Designing an antibody against Dps

The binder covered a mostly helical surface of Dps, a DNA-binding ferritin-like protein, where hydrophobic side chains lay beside glutamates and lysines. All structures and binding effects described here were predicted by computation, and none was measured.

Target sequence: MLVDKLKVVLANTFTMYMKTHGYHWNVIGSDFPQYHDFFGDLYAEVHGAVDDIAEQLRQINSFAPGSLQRMKELSELEEDDLVPNAAKMVVNLIAANDKVLLSLVECYEMAEEAKEYGLSNFLQDRITAHKKHGWMLKATAGQKS

Starting antibody Fv: VH: QVQLVQSGAEVKKPGSSVKVSCKASGYDLFTRRIHWVRQAPGQGLEWMGWIIHSFEITQYNEKFKGRVTITADKSTSTAYMELSSLRSEDTAVYYCARRFEGILYWGQGTTVTVSS VL: DIQMTQSPSSLSASVGDRVTITCKASQNINKELAWYQQKPGKAPKSLISSADILQSGVPSRFSGSGSGTDFTLTISSLQPEDFATYFCQQTKSLRTTFGQGTKVEIK

Folding the sequences together gives this model.
């Protein structure tokens, strides 16, 4: 159960990274410098966590999923192949980030119940990071917090 | 032992609000989720939402269309559920519950009756 | 949200009968399902977690099975104290949902 939830967290994180990286490539418009830089910082932070999550799986004696097919099967995020406008990109990232955040909360509670306190601490750090991402994304969209 | 003790029964008029409390002992309301679930007379259980206060994260059932607000107070170890714009169909028993190892453990319930 | 559908909505059985209640999820929830017993005027009581893990203090006549979308609660030999309503709950999503309940009446 804990291992399975951590695999979902890995896949969600990877999928959010890929979505954000793709938006960084494809964004256009009058606010290009701001969006390009913002998405760049965002995908770099999220991508940086992927290896850390996979190594947490290894530390609790599980192999980490390492194929695109497994990431797609496990991920709860919606994918898109169409290039939306910049405002829609931000809205889509808010939704993606919310799903990552909720999977982190669930995994955190399971780690606490299993007395995996090192993993729990790591998950709390990821929750903090994704709360910051959510705040930045909502502020960029002009949404109330 | 973990105990969830809820506030007493309430009778409310349509259009008003109710705020139900849930005091926890032996359970850290600050860092753990608390759920709110209601049950209308003769009906099933309906999840209303949850809070995990330390991360300032809440989730709500959209059925309530923003009428529900869930909060917590660390200093009193108490969670609250406020339901506004009450309707007669909001007459129900309201439960708080904590999650442990994939199952809910319930407070005693609070009966809210909405009538004119 | 994940929809949970229980069947039957009610049933009548005699003491000693084998009773089976089913719960279907609208999507795969692996084994992330709980069962509860509720007697009139009381809060729900936990019976089974993770589809098949019997909770402490629950009689061995209760058992759960299933994975994916189809789940079953079984009472192997119904006792008079088993008169109650039974609910399933999916725990895969933090937006948790319940089945509508099955009322078990003893003839």
């Amino acid at each position: 159960m804990l291992v399975d939830k951590l695999k979902v967290v890995l896949a969600n994180t990877f999928t959010m990274y890929m979505k954000t990286h793709g938006y960084h490539w494809n964004v256009i418009g009058s606010d290009f410098p701001q969006y390009h830089d913002f998405f760049g910082d965002l995908y770099a932070e999220v991508h940086g966590a992927v290896d850390d999550i996979a190594e947490q799986l290894r530390q609790i004696n599980s192999f980490a999923p390492g194929s695109l097919q497994r990431m797609k099967e496990l991920s709860e995020l919606e994918e898109d192949d169409l290039v939306p406008n910049a405002a829609k990109m931000v809205v889509n990232l808010i939704a993606a980030n919310d799903k990552v955040l909720l999977s982190l909360v669930e995994c955190y509670e399971m780690a606490e119940e299993a007395k995996e306190y090192g993993l729990s601490n790591f998950l709390q750090d990821r929750i903090t990071a994704h709360k910051k991402h959510g705040w930045m994304l909502k502020a960029t969209a002009g949404q109330k917090s | 032992q973990v105990q969830l003790v809820q506030s007493g029964a309430e009778v409310k008029k349509p259009g008003s609000s109710v705020k139900v409390s849930c005091k926890a002992s032996g359970y850290d309301l600050f860092t753990r989720r608390i759920h709110w679930v209601r049950q209308a007379p003769g009906q099933g259980l309906e999840w209303m939402g949850w809070i995990i206060h330390s991360f300032e994260i809440t989730q709500y059932n959209e059925k309530f269309k923003g009428r529900v607000t869930i909060t917590a107070d660390k200093s009193t170890s108490t969670a609250y559920m406020e339901l506004s714009s009450l309707r007669s169909e909001d007459t129900a028993v309201y439960y708080c519950a904590r999650r442990f190892e994939g199952i809910l453990y319930w407070g005693q319930g609070t009966t809210v009756t909405v009538s004119s | 949200d994940i929809q949970m559908t229980q069947s039957p909505s009610s049933l009548s059985a005699s003491v000693g009968d084998r009773v089976t209640i089913t719960c279907k999820a609208s999507q795969n929830i692996n084994k992330e399902l709980a069962w509860y017993q509720q007697k009139p005027g009381k809060a729900p009581k936990s019976l089974i977690s993770s589809a098949d893990i019997l909770q402490s203090g629950v009689p061995s006549r209760f058992s759960g099975s299933g994975s994916g979308t189809d789940f079953t609660l079984t009472i192997s030999s119904l006792q008079p104290e088993d008169f109650a309503t039974y609910f399933c709950q999916q725990t895969k999503s933090l937006r948790t949902t319940f089945g509508q309940g099955t009322k078990v009446e003893i003839k």

Numbering runs sequentially along each chain, without an antibody numbering scheme. Antibody residues are marked heavy-chain or light-chain, and unmarked residues belong to Dps. The starting design served as the initial running best.

1. Heavy-chain R33Y/F55D made the modelled interaction far weaker. Heavy-chain R33 (CDR-H1) had formed a salt bridge with E109, while heavy-chain F55 (CDR-H2) had lain against Y108, Q124 and I127. The variant could not be placed reliably, but losing a charge pair and putting an acid on a largely nonpolar patch were both plausible costs.

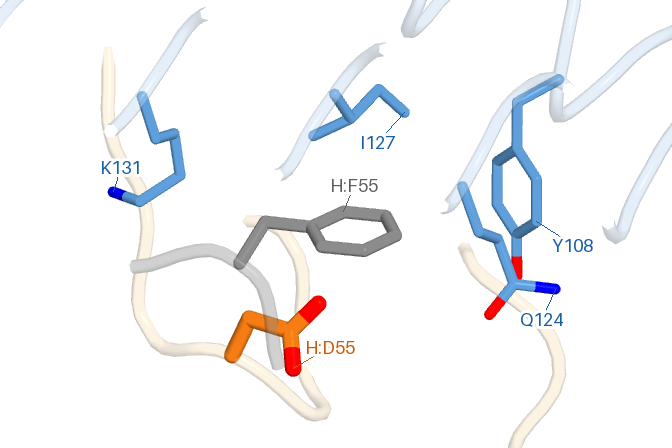
Heavy-chain F55D overlaid on the earlier pose, with the old side chain gray, the new one orange, and target Y108, Q124, I127 and K131 blue. Each close-up shows one of several predicted models, with close polar atoms joined by dashes; some don't hold up in repeat predictions, and the text doesn't count them.

2. With heavy-chain I57T/F100H, predicted affinity decreased sharply. Heavy-chain I57 (CDR-H2) had touched L101 and K131, and heavy-chain F100 (CDR-H3) had rested on E113. Both replacements were more polar and may have packed less well, though no dependable pose emerged.

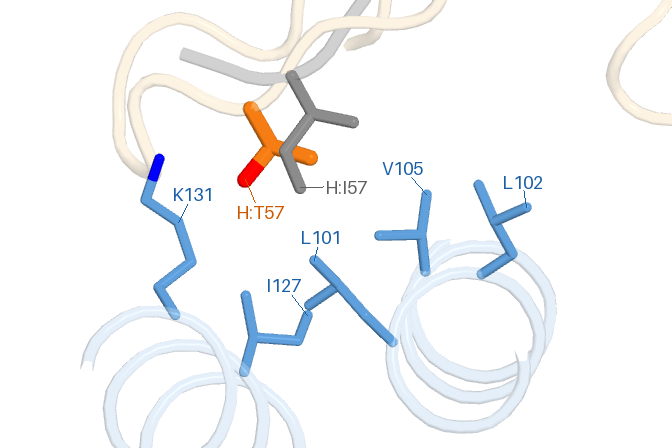
Heavy-chain I57T with L101, L102, V105, I127 and K131.

3. Heavy-chain F55G with light-chain L94D underperformed badly in silico, leaving the binding mode uncertain. Glycine removed the ring that had covered Y108 and I127. Light-chain L94 (CDR-L3) had nestled against L102, V105 and E106, where aspartate would meet nonpolar neighbours and a like charge.

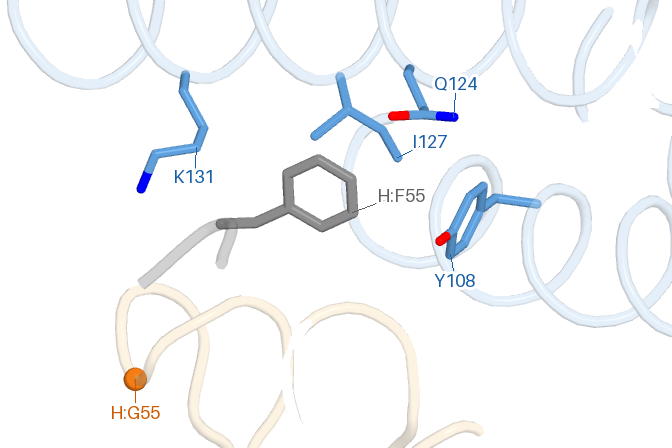
Heavy-chain F55G overlaid on the earlier pose, with Y108, Q124, I127 and K131.

4. Heavy-chain T31M with light-chain K92F was expected to reduce affinity greatly. Heavy-chain T31 (CDR-H1) had only grazed Y108, and light-chain K92 (CDR-L3) had made a backbone hydrogen bond to K5. These contacts did not explain so large a drop, and the variant had no trustworthy pose.

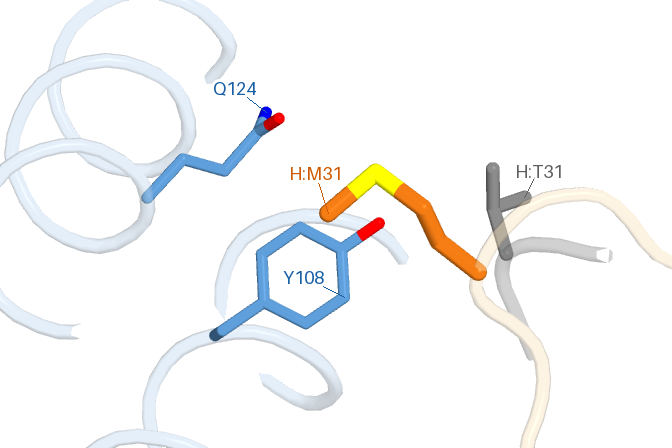
Heavy-chain T31M overlaid on the earlier pose, with Y108 and Q124.

5. After heavy-chain E101Y with light-chain E32S, the modelled interaction became much weaker. Heavy-chain E101 (CDR-H3) had made a backbone hydrogen bond to E113. Light-chain E32 (CDR-L1) had touched M1 and paired with K5, though close to the like-charged E106. Removing that salt bridge or adding a bulky ring may have hurt, but the pose was unresolved.

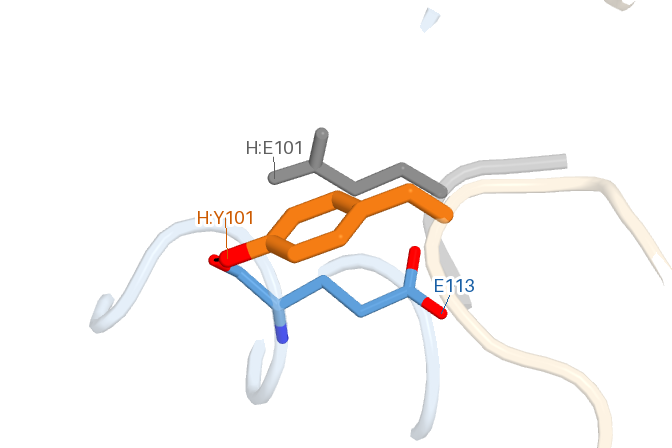
Heavy-chain E101Y with E113.

6. Heavy-chain F100S/E101L lowered predicted affinity steeply. Both original residues had leaned on E113, and no reliable pose remained. Serine offers little packing surface, so loss of the ring was a possible cause.

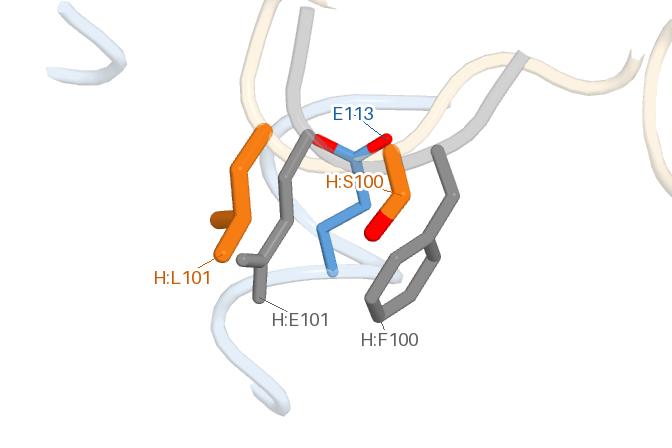
Heavy-chain F100S/E101L with E113.

7. Heavy-chain S54K/R99T outperformed the starting design in silico and became the running best. In CDR-H2, heavy-chain S54 had lacked a steady partner, whereas the longer lysine reached Q124 with a hydrogen bond. In CDR-H3, threonine gave up the salt bridge from heavy-chain R99 to E113, and elsewhere heavy-chain I52 settled onto Y108. The new contacts may have outweighed the lost charge pair, but neither edit could be credited alone.

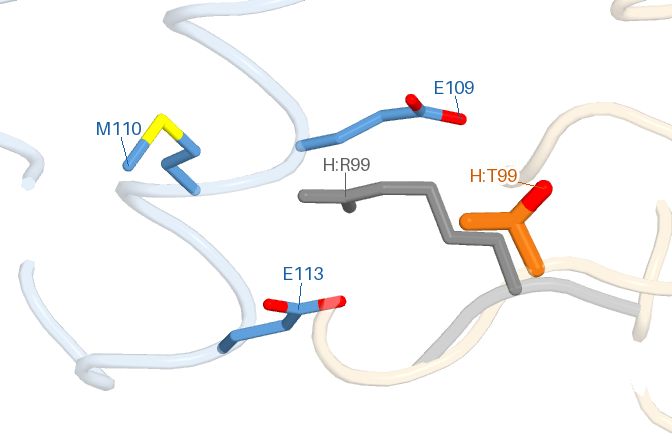
Heavy-chain R99T with E109, M110 and E113.

8. Heavy-chain I52P with light-chain L94P made the modelled interaction far weaker than that of the running best. Heavy-chain I52 (CDR-H2) had contacted Y108, and light-chain L94 had contacted L102 and E106. Proline restricts the backbone and lacks an amide hydrogen, so either loop may have been distorted. No convincing pose was found.

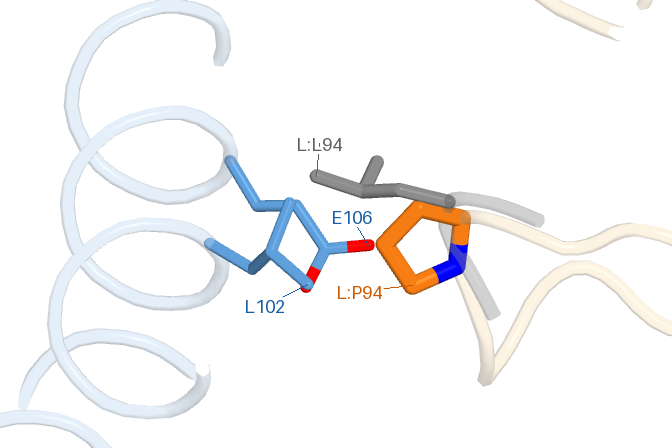
Light-chain L94P with L102 and E106.

9. With heavy-chain R33G/E101K, predicted affinity increased, and both edits joined the running best. Glycine surrendered the salt bridge and packing with E109 but kept the backbone hydrogen bond, as lysine did with E113. Heavy-chain W50 shifted from L102 to V105, and heavy-chain I57 left K131. Light-chain K92 and L94 gained backbone hydrogen bonds to K5 and E106 respectively, while light-chain E32 no longer sat close to E106. Less bulk near E109 and one less acid near E113 may have let the antibody seat better.

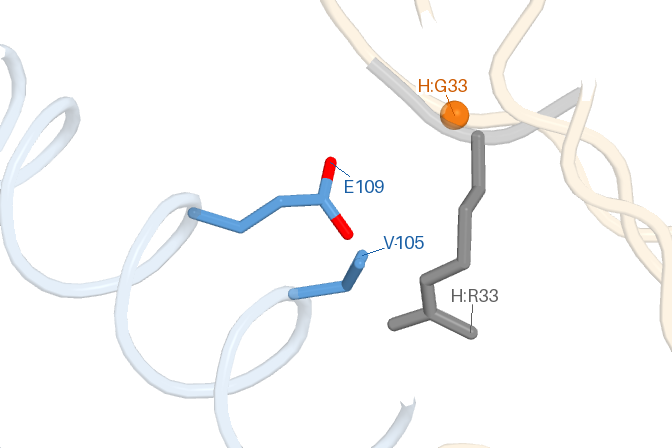
Heavy-chain R33G with V105 and E109.

10. Heavy-chain I57L/K101L left predicted affinity about the same and was not kept. Heavy-chain L57 still touched L101, heavy-chain L101 retained the backbone hydrogen bond to E113, and light-chain E32 gained contact with M1. A positive charge at heavy-chain position 101 therefore seemed dispensable, which pointed toward heavy-chain F100S as the likelier cost in round 6.

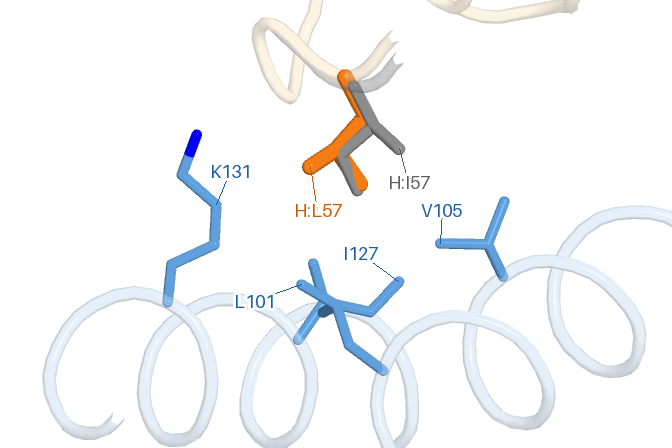
Heavy-chain I57L with L101, V105, I127 and K131.

11. Heavy-chain I52F with light-chain L94F was expected to reduce affinity substantially. Heavy-chain F52 kept the isoleucine's contacts with V105 and Y108 and also reached E109, but light-chain F94 lost E106. Despite some gains elsewhere, CDR-H1 lost interactions present in the running best: the heavy-chain T31 backbone hydrogen bond to Y108 and the heavy-chain R32 salt bridges to E109 and E113. The larger rings may have pushed this loop out of position.

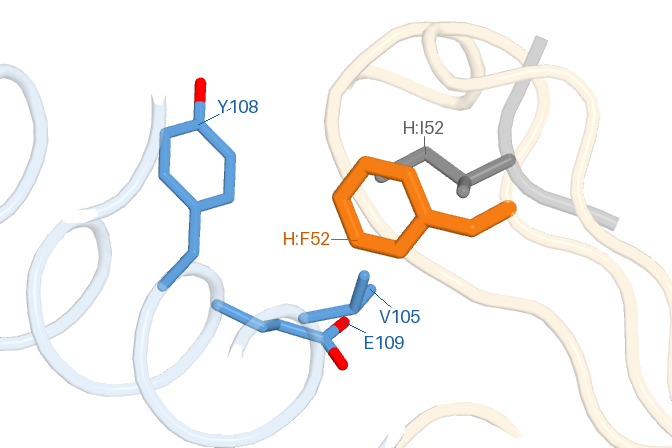
Heavy-chain I52F with V105, Y108 and E109.

12. Heavy-chain I52Q with light-chain S93Y fell far below the running best in silico. Glutamine held V105 but lost Y108, and the same CDR-H1 interactions disappeared. In CDR-L3, serine had only brushed E106, and tyrosine did little more with E76 and E106. Rounds 11 and 12 together suggested that heavy-chain I52 helped to position CDR-H1.

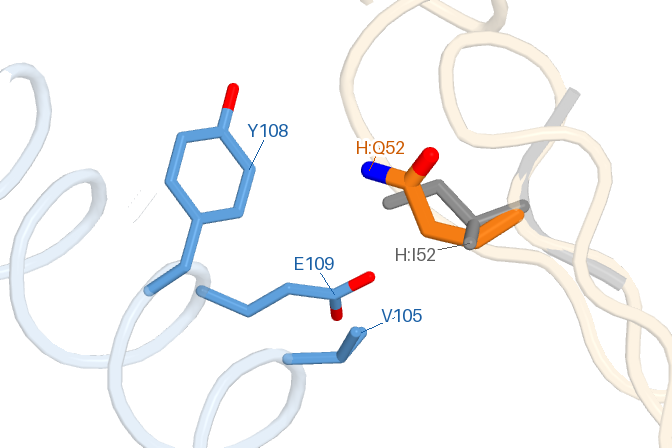
Heavy-chain I52Q with V105, Y108 and E109.

13. For heavy-chain F100G with light-chain L94T, the modelled interaction got weaker. Threonine preserved the leucine's contacts with L102 and E106 and added a hydrogen bond to E106. Glycine, however, scarcely reached E113, and heavy-chain I52 left Y108. New packing by heavy-chain W50 and K101 apparently did not compensate.

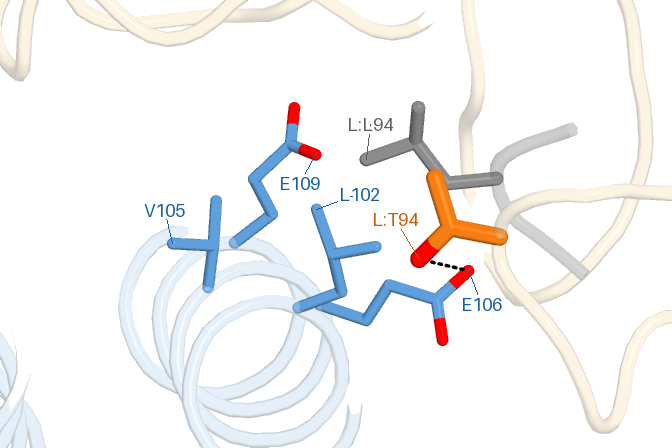
Light-chain L94T with L102, V105, E106 and E109.

14. Heavy-chain F55H with light-chain S93K brought a large decrease in predicted affinity. Histidine kept Q124, I127 and the backbone hydrogen bond to K131, and added a hydrogen bond to Q124, but lost Y108. The lysine formed a salt bridge with E76, while heavy-chain R32 lost its own with E113. Polar gains seemed a poor exchange for these losses.

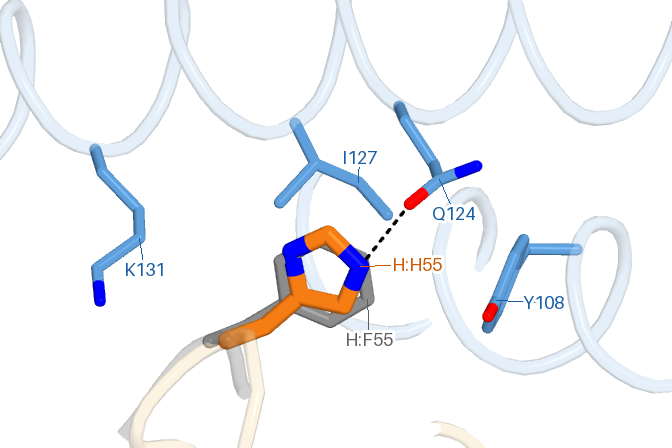
Heavy-chain F55H with Y108, Q124, I127 and K131.

15. Heavy-chain K54T/I57M underperformed by a wide margin in silico. The shorter threonine lost the hydrogen bond to Q124, while methionine kept L101 and extended to V105. Heavy-chain G33 also lost its bond to E109, and heavy-chain F100 its packing on E113. This was consistent with a useful role for heavy-chain K54, though the methionine might also have shifted the fit.

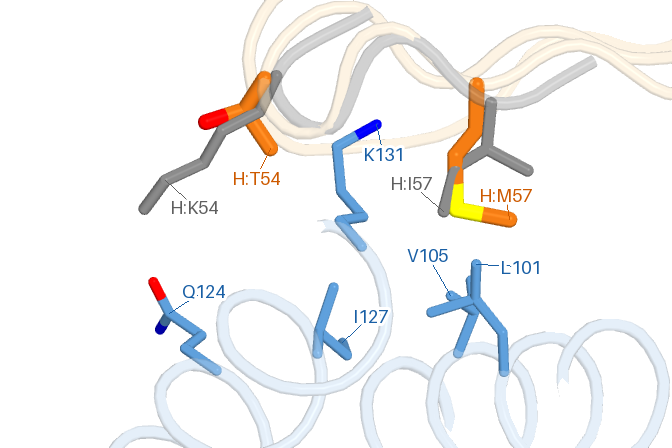
Heavy-chain K54T/I57M with L101, V105, Q124, I127 and K131.

16. Heavy-chain G33P/F100G made the modelled interaction much weaker. Proline touched E109 but lost the backbone hydrogen bond, as expected of a residue without an amide hydrogen. As in round 13, glycine hardly reached E113 and heavy-chain I52 left Y108. Added contacts with K131 and E106 evidently did not make up the difference.

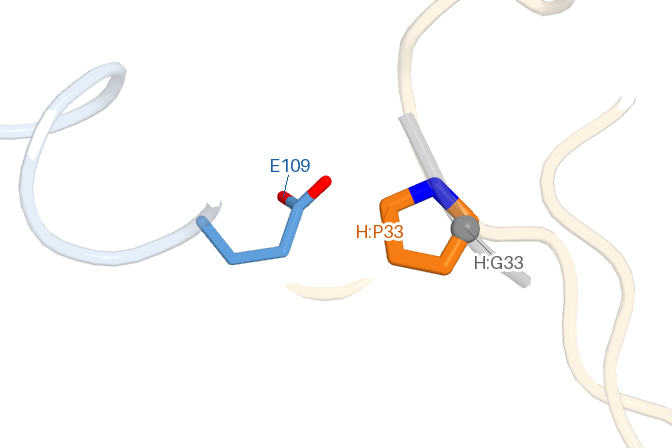
Heavy-chain G33P with E109.

The best design overall came from round 9 and carried heavy-chain R33G/S54K/R99T/E101K with an unchanged light chain. It far outperformed the start in silico, and its interface was predicted with confidence.

Final sequences: VH: QVQLVQSGAEVKKPGSSVKVSCKASGYDLFTRGIHWVRQAPGQGLEWMGWIIHKFEITQYNEKFKGRVTITADKSTSTAYMELSSLRSEDTAVYYCARTFKGILYWGQGTTVTVSS VL: DIQMTQSPSSLSASVGDRVTITCKASQNINKELAWYQQKPGKAPKSLISSADILQSGVPSRFSGSGSGTDFTLTISSLQPEDFATYFCQQTKSLRTTFGQGTKVEIK

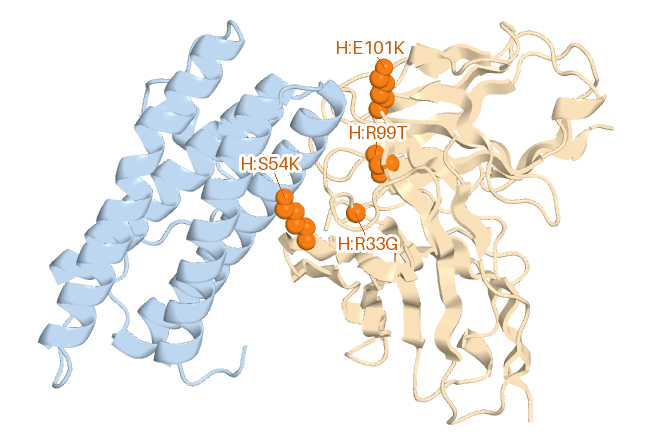
The final complex, with the target pale blue, the binder pale orange and the side chains that differ from the start as orange spheres.

The predictions favored nonpolar cover for the hydrophobic part of Dps: heavy-chain F55 on Y108 and I127, heavy-chain I52 on V105 and Y108, heavy-chain W50 on V105, isoleucine or leucine at heavy-chain position 57 on L101, and light-chain L94 on L102 and E106.

Along the acidic stretch, they favored heavy-chain R32 paired with E109 and E113, glycine at heavy-chain position 33 with its backbone bonded to E109, and heavy-chain F100 against E113. Heavy-chain position 101 accepted lysine or leucine, and the long side chain of heavy-chain K54 supplied a hydrogen bond to Q124.

They disfavored designs that placed acids on the hydrophobic patch, introduced prolines into contacting loops, replaced the phenylalanines, or put rings at heavy-chain position 52 and light-chain position 94. Because edits came in pairs, each preference remained an inference.